# Tuning a nanobody against UniProt F1RD40

The target is the protein with UniProt accession F1RD40.

Target sequence: FNISVQSGYEAISQELCVVTCLKDLTSVVDIKTSSRPAMIGSLTDGSTETFWESGDEDKNKTKSITISCVKGINASYVSVHVDNSRDIGNKVTSMIFLCGKAVEDLCRIKQIDLDSRHMGWVTSELPGGDHHVIKIELKGPENTLRVRQVKVLGWKEGESIKIAGQISASVAQQKNCEA

Starting nanobody, numbered sequentially along the chain: QVQLQESGGGLVQPGSSLRLSCAASGFTFDEFAMHWVRQAPGKGPEWVSSISASGGFTNYATSVKGRFSISRDNPSKTLYLQMNSLRPEDSAVYYCAAERHWGDSLYPSEYDYRGQGTQVTVSS

Co-folded model of the target and the binder:
């Protein structure tokens, strides 16, 4: 009866059915990485066979993915796909999710620790309110790490929510930052 | 209970070799980067060498590079330090240490786990 966000893709899909106004916004957000920006396309191409791998620019620094939303784009969930079973020398064993108005004003939302054999999506619900930047700090026991996909789910201002208004428009609008 | 138990130290003459071992238990050894740190009397801890969790990357302090070799055997949960061409200035207590996230620590005191150490004394 306690379905966790990490329990599987089907559990996430059931929660998204309750909030019917959410859409995949990945193609309309700006995504930056702490290193190897030429590999960013591997994060958004819809394939878990491609990857972004951290590089020399962040060798002794925090590795991260930063997502920026323009005005009118409201992110509700961010999902990250890693495969530690294939990426043995590039494992991700911890993710720290942050959000805020700007990169200098980020608040830590949560930390999710991963098994060293984890394969699949890791999803964080984002607090509601006025945030435009999402940052995911990535950690692991190797000097480099890999991420295979990123997705952003949310809603655009000005799009119709009439169907969601019959079910749970207030639920989608009432999601808040943790009090 | 996390335990790191060093062994293999002793009193040796200059130019000798020693091999240190560190037996690990109480945590998932292959998920941690491992380090050797030494501390001589009256000095602060000095980083010696590091090895990534998979063993694919190693690094050494300039004072030991070319003389010392770090390795690990993940099935047996054991870390090693081969010390060749020992000098009197290598005399110290040698500690193994574990770090879950590579590069989080700037100083040896920040590692997640540390053993009790083994004494190495190099003197004529």
């Amino acid at each position: 009866f306690n379905i966790s966000v990490q329990s599987g893709y089907e559990a996430i899909s059931q929660e998204l059915c309750v909030v019917t106004c959410l859409k995949d916004l990945t193609s309309v957000v700006d995504i930056k990485t702490s290193s190897r920006p030429a590999m960013i396309g591997s994060l958004t191409d819809g394939s878990t066979e491609t990857f972004w791998e951290s590089g020399d620019e962040d060798k002794n620094k925090t590795k991260s993915i930063t997502i920026s939303c323009v005005k009118g784009i409201n992110a509700s969930y961010v999902s990250v796909h890693v495969d530690n079973s294939r990426d043995i020398g590039n494992k991700v064993t911890s993710m720290i999710f942050l959000c805020g108005k700007a990169v200098e004003d980020l608040c830590r939302i949560k930390q999710i620790d991963l098994d060293s054999r984890h394969m699949g999506w890791v999803t964080s619900e984002l607090p509601g309110g006025d945030h435009h930047v999402i940052k995911i700090e990535l950690k692991g026991p190797e000097n480099t790490l890999r991420v295979r996909q990123v997705k952003v789910l949310g809603w655009k201002e000005g799009e119709s929510i009439k169907i969601a208004g019959q079910i749970s428009a207030s639920v989608a609008q009432q999601k808040n930052c943790e009090a | 209970q996390v335990q790191l138990q060093e062994s293999g130290g002793g009193l040796v003459q200059p130019g000798s070799s020693l091999r240190l071992s560190c037996a690990a238990s109480g945590f998932t050894f292959d998920e941690f980067a491992m380090h050797w740190v030494r501390q001589a009397p009256g000095k602060g801890p000095e980083w010696v060498s590091s090895i990534s969790a998979s063993g694919g990357f190693t690094n050494y302090a300039t004072s030991v590079k070319g003389r010392f070799s770090i390795s690990r055997d993940n099935p047996s949960k054991t870390l090693y330090l081969q010390m060749n061409s020992l000098r009197p200035e290598d005399s110290a207590v040698y500690y193994c240490a574990a770090e879950r996230h590579w590069g989080d620590s700037l100083y040896p005191s920040e590692y997640d786990y540390r053993g009790q150490g083994t004494q190495v004394t190099v003197s004529s």

Every structure here, and every rise or fall in affinity, is estimated by computation rather than measured.

## 1. Glu31Tyr

Problem: In the nanobody's CDR1 loop, Glu31 rests against the target's Ser116 and hydrogen-bonds to it, close to the like charge of target Asp115. What happens with Glu31Tyr?

Solution: Predicted affinity is far lower than at the start. The variant has no reliable placement on the target. Tyrosine removes the charge, but its ring may fit poorly here.

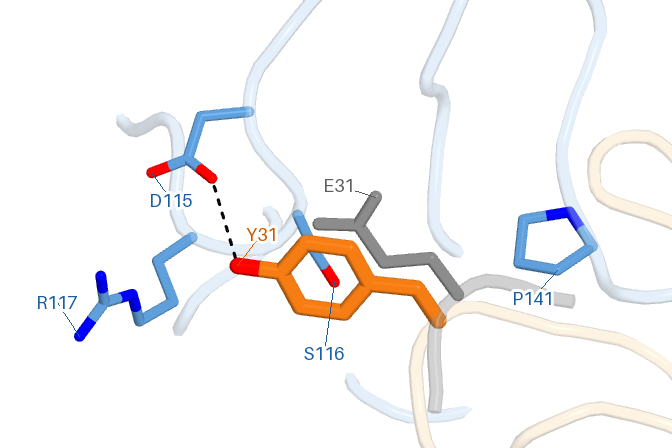
Glu31Tyr, with the old side chain in gray, the new one in orange, and target Asp115, Ser116, Arg117 and Pro141 in blue. Dashes in these pictures mark polar contacts in a single prediction; a bond that most other predictions lack is treated as absent in the text.

## 2. Glu31Asn

Problem: Glu31Asn replaces the same Ser116-contacting glutamate with a small, neutral amide. How does it compare with the start?

Solution: This is also a large predicted loss, with no dependable binding geometry. Removing the negative charge near target Asp115 is apparently not enough.

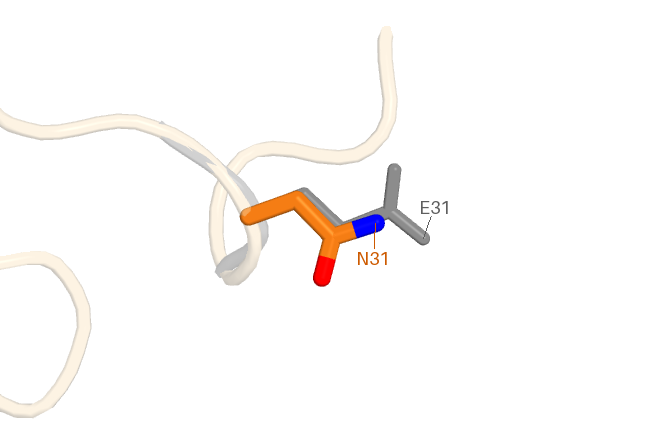
Glu31Asn, with the old binder superimposed on the new pose.

## 3. Glu31Asp

Problem: Glu31Asp keeps the acid beside target Ser116 and Asp115 but shortens it by one carbon. Does length matter?

Solution: The variant is expected to be a stronger binder and becomes the best design so far. Asp31 keeps the hydrogen bond to Ser116 without pressing against it, and the binder's Trp102 gains contact with target Pro141. The shorter acid may let the loops settle more comfortably.

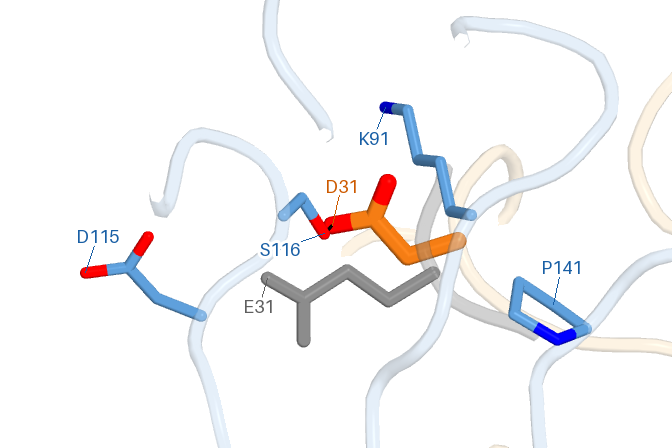
Glu31Asp among target Lys91, Asp115, Ser116 and Pro141.

## 4. Asp104Phe

Problem: Asp104, in CDR3, forms a salt bridge with target Lys139 in the starting design but has no persistent contact in the best design so far. How does the hydrophobic swap Asp104Phe fare?

Solution: The modelled interaction gets much weaker, and the nanobody's position becomes uncertain. Losing an acid near Lys139 could be responsible, as could the added bulk.

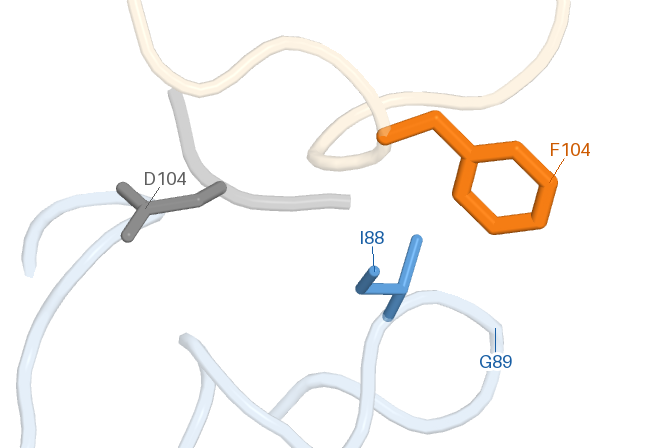
Asp104Phe with target Ile88 and Gly89, the old binder overlaid on the new pose.

## 5. Asp104Ser

Problem: With Asp104 holding no steady partner, what does the small, polar replacement Asp104Ser do?

Solution: Predicted affinity drops sharply, and no convincing complex emerges. Since serine is small, bulk alone seems unlikely to explain this position's sensitivity.

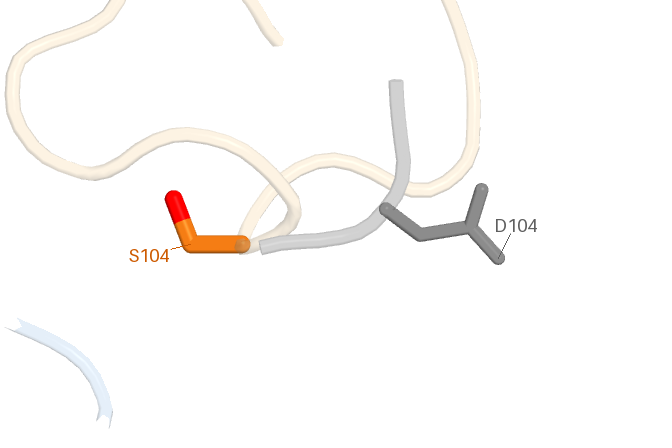
Asp104Ser, with the old binder aligned to the new pose.

## 6. Asp104Asn

Problem: Asp104Asn keeps the shape of this loosely engaged aspartate while removing its charge. What follows?

Solution: Another large predicted loss follows, again without a clear placement. All three replacements lack the negative charge, suggesting that attraction to target Lys139 matters even when the salt bridge is not consistently seen. Asp104 stays.

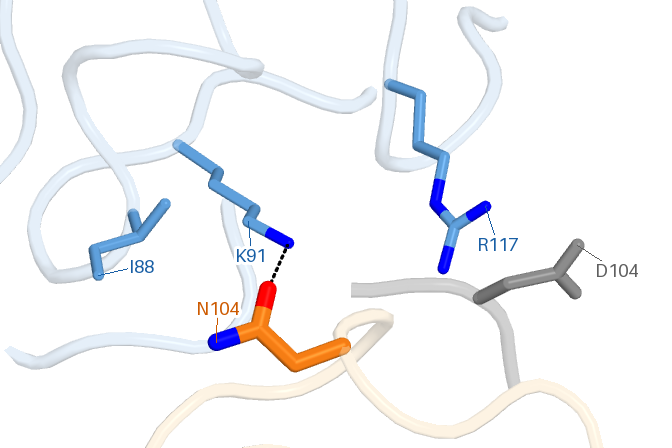
Asp104Asn with target Ile88, Lys91 and Arg117, the old binder overlaid on the new pose.

## 7. Ser105Thr

Problem: The next CDR3 residue, Ser105, makes no lasting contact with the target. What is the effect of adding a methyl group through Ser105Thr?

Solution: This variant is expected to be a much weaker binder. It has no trustworthy pose, and the contacts do not explain why. Threonine's branching might disturb the loop's shape.

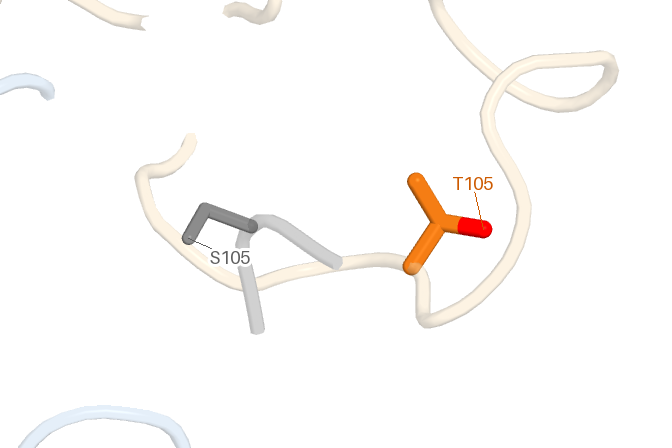
Ser105Thr, with the old binder superimposed on the new pose.

## 8. Ala53Gly and Phe57Tyr

Problem: In CDR2, Ala53 touches target Pro141 and shares a backbone hydrogen bond with it, while Phe57 lies against target Asn143. What do Ala53Gly and Phe57Tyr do together?

Solution: Predicted affinity is higher, and both mutations join Asp31 in the best design so far. Gly53 gives up the packing but keeps the backbone bond, Tyr57 still lies against Asn143, and Asp31 gains a salt bridge with target Lys91. The nanobody may be seated a little differently, though neither mutation can be credited alone.

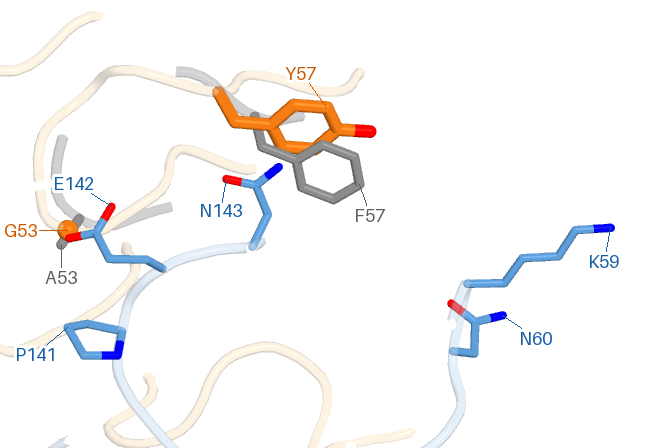
Ala53Gly and Phe57Tyr with target Lys59, Asn60, Pro141, Glu142 and Asn143.

## 9. Asp30Gln

Problem: The binder's Asp30, in CDR1, has a backbone hydrogen bond with target Lys91. How does Asp30Gln, a longer and neutral side chain, compare?

Solution: The modelled interaction becomes far weaker, with no well-defined arrangement of the two proteins. A second acid near the positive Lys91 may help hold CDR1 in place.

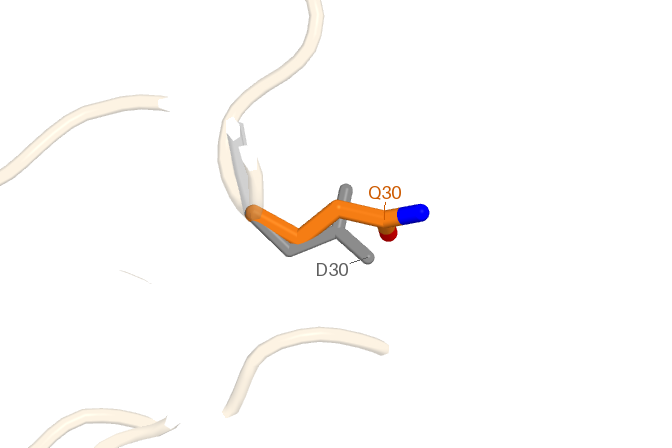
The binder's Asp30Gln, with the old binder aligned to the new pose.

## 10. Trp102Ser

Problem: Trp102, in CDR3, leans on target Glu142 and Asn143, and its backbone hydrogen-bonds to that of target Gly140. What does Trp102Ser change?

Solution: Predicted affinity is much lower, and the binding mode is unresolved. Serine could in principle keep the backbone bond, so the likelier cost is the broad surface of the indole ring.

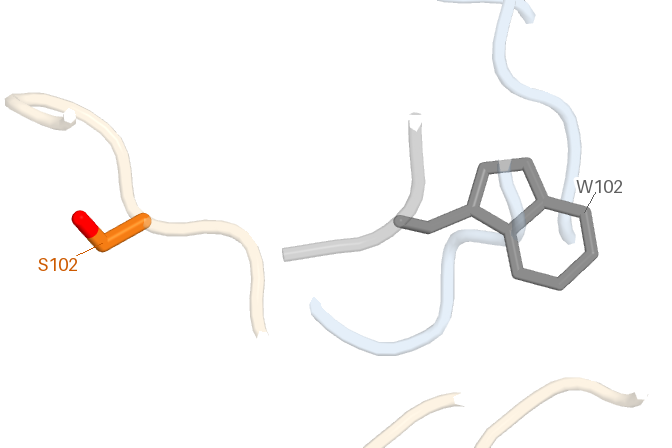
Trp102Ser, with the old binder overlaid on the new pose.

## 11. His101Tyr

Problem: His101, also in CDR3, sits against Ser94 and Lys139, both in strands of the target. How does His101Tyr fare?

Solution: It brings a predicted gain and is carried into the best design so far. Tyr101 keeps both contacts and also reaches target Gly140. The larger ring probably covers this patch more fully.

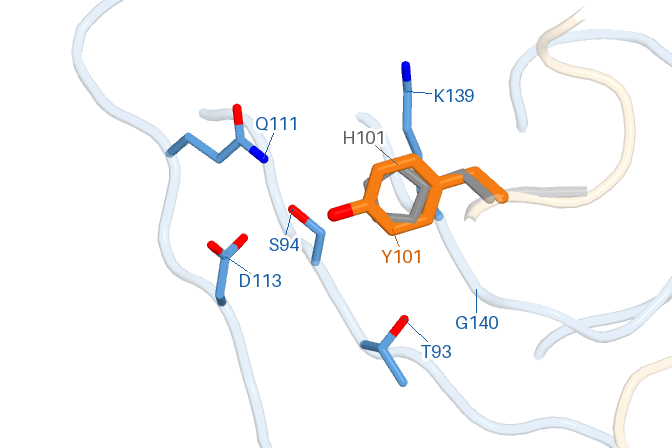
His101Tyr with target Thr93, Ser94, Gln111, Asp113, Lys139 and Gly140.

## 12. Ser52Lys

Problem: Ser52, in CDR2, nestles against target Glu142 and hydrogen-bonds to it. What happens when Ser52Lys puts a positive charge there?

Solution: The nanobody is expected to be a far weaker binder and cannot be placed with confidence. Although the charges are complementary, lysine is probably too long for a spot where serine already reaches Glu142.

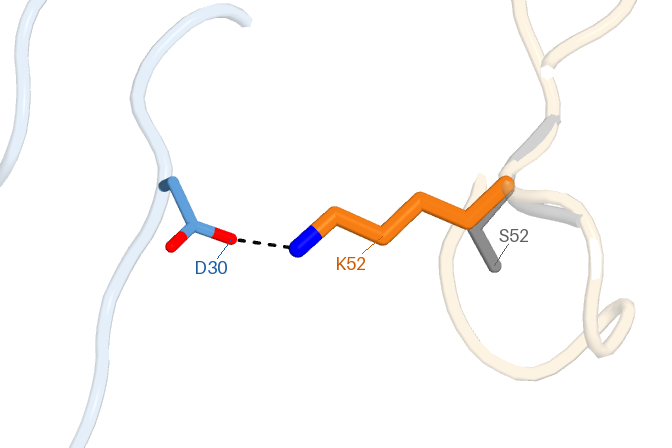
Ser52Lys with the target's own Asp30, the old binder superimposed on the new pose.

## 13. Trp102Asn

Problem: In the best design so far, Trp102 hydrogen-bonds to target Asn60 as well as contacting Gly140, Glu142 and Asn143. What comes of Trp102Asn?

Solution: The predicted loss is large, and the pose is unreliable. Asparagine, like serine, can form hydrogen bonds, so both results point to a need for tryptophan's size and flat shape.

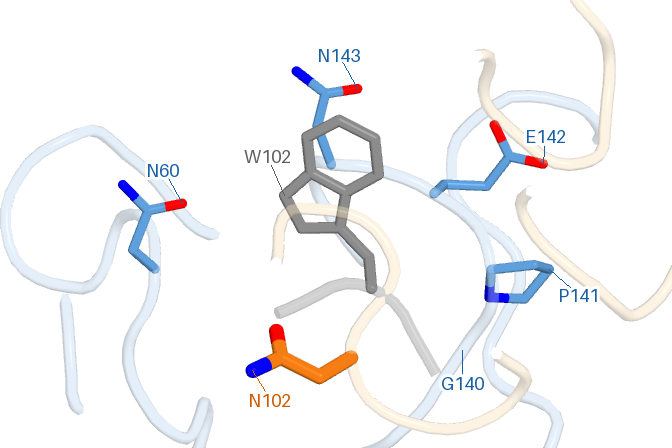
Trp102Asn with target Asn60, Gly140, Pro141, Glu142 and Asn143.

## 14. Asp31Trp

Problem: The binder's Asp31 forms a salt bridge with target Lys91. How does trading it for a large aromatic, Asp31Trp, play out?

Solution: Predicted affinity is lower, so Asp31 stays. Trp31 spreads over target Leu114, Asp115 and Ser116 and hydrogen-bonds to Ser116. Elsewhere in the binder, Asp30 exchanges its backbone bond to Lys91 for a salt bridge, Arg100 pairs with target Asp113, and Tyr101 hydrogen-bonds to target Ser94. These additions apparently do not make up for the original arrangement around Lys91.

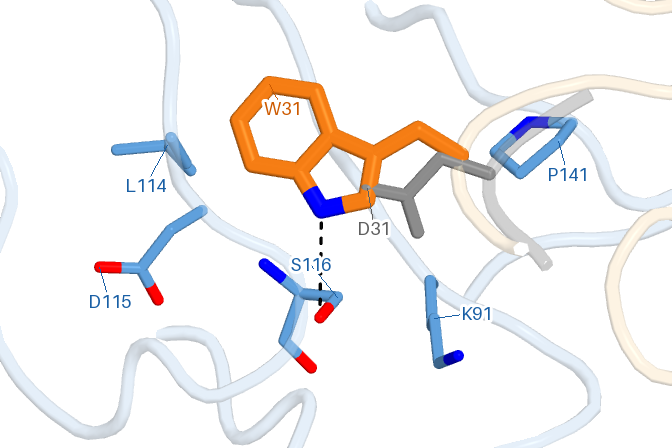
Asp31Trp with target Lys91, Leu114, Asp115, Ser116 and Pro141.

## What this target wants from a binder

The best design overall is variant 11, which combines Glu31Asp, Ala53Gly, Phe57Tyr and His101Tyr. Its predicted affinity is far higher than the starting nanobody's, and its interface is modelled with moderate confidence.

Final sequence: QVQLQESGGGLVQPGSSLRLSCAASGFTFDDFAMHWVRQAPGKGPEWVSSISGSGGYTNYATSVKGRFSISRDNPSKTLYLQMNSLRPEDSAVYYCAAERYWGDSLYPSEYDYRGQGTQVTVSS

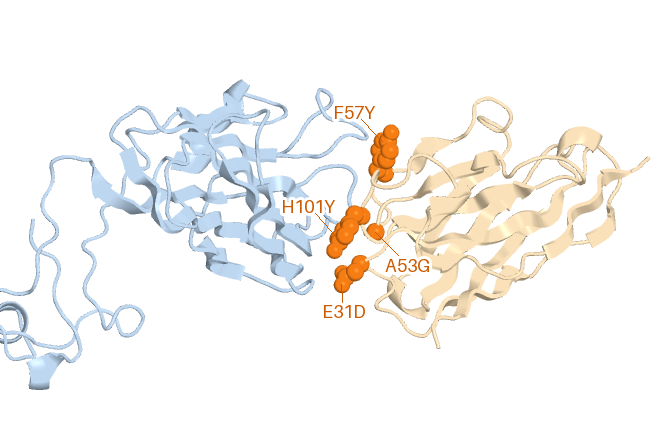
The whole final complex, with the target in pale blue, the binder in pale orange and the side chains that differ from the start as orange spheres.

The predictions favor a binder that holds the target's Lys139 to Asn143 stretch with two loops. In CDR3, that means tyrosine at 101 over target Ser94, Lys139 and Gly140, tryptophan at 102 against Glu142 and Asn143, and aspartate at 104, which forms a salt bridge with Lys139 in the final model. In CDR2, the small Ser52 and Ser54 hydrogen-bond to target Glu142, while Gly53 and Tyr57, tested only as a pair, meet Pro141 and Asn143. CDR1 adds a second anchor, with short acids at 30 and 31 facing target Lys91.

The predictions argue against neutral replacements at binder positions 30, 31 and 104, small polar residues at 102, lysine at 52 and threonine at 105. They also caution against judging by contacts alone: a residue with no steady partner can be hard to replace, and a variant that touches more of the target can still have lower predicted affinity.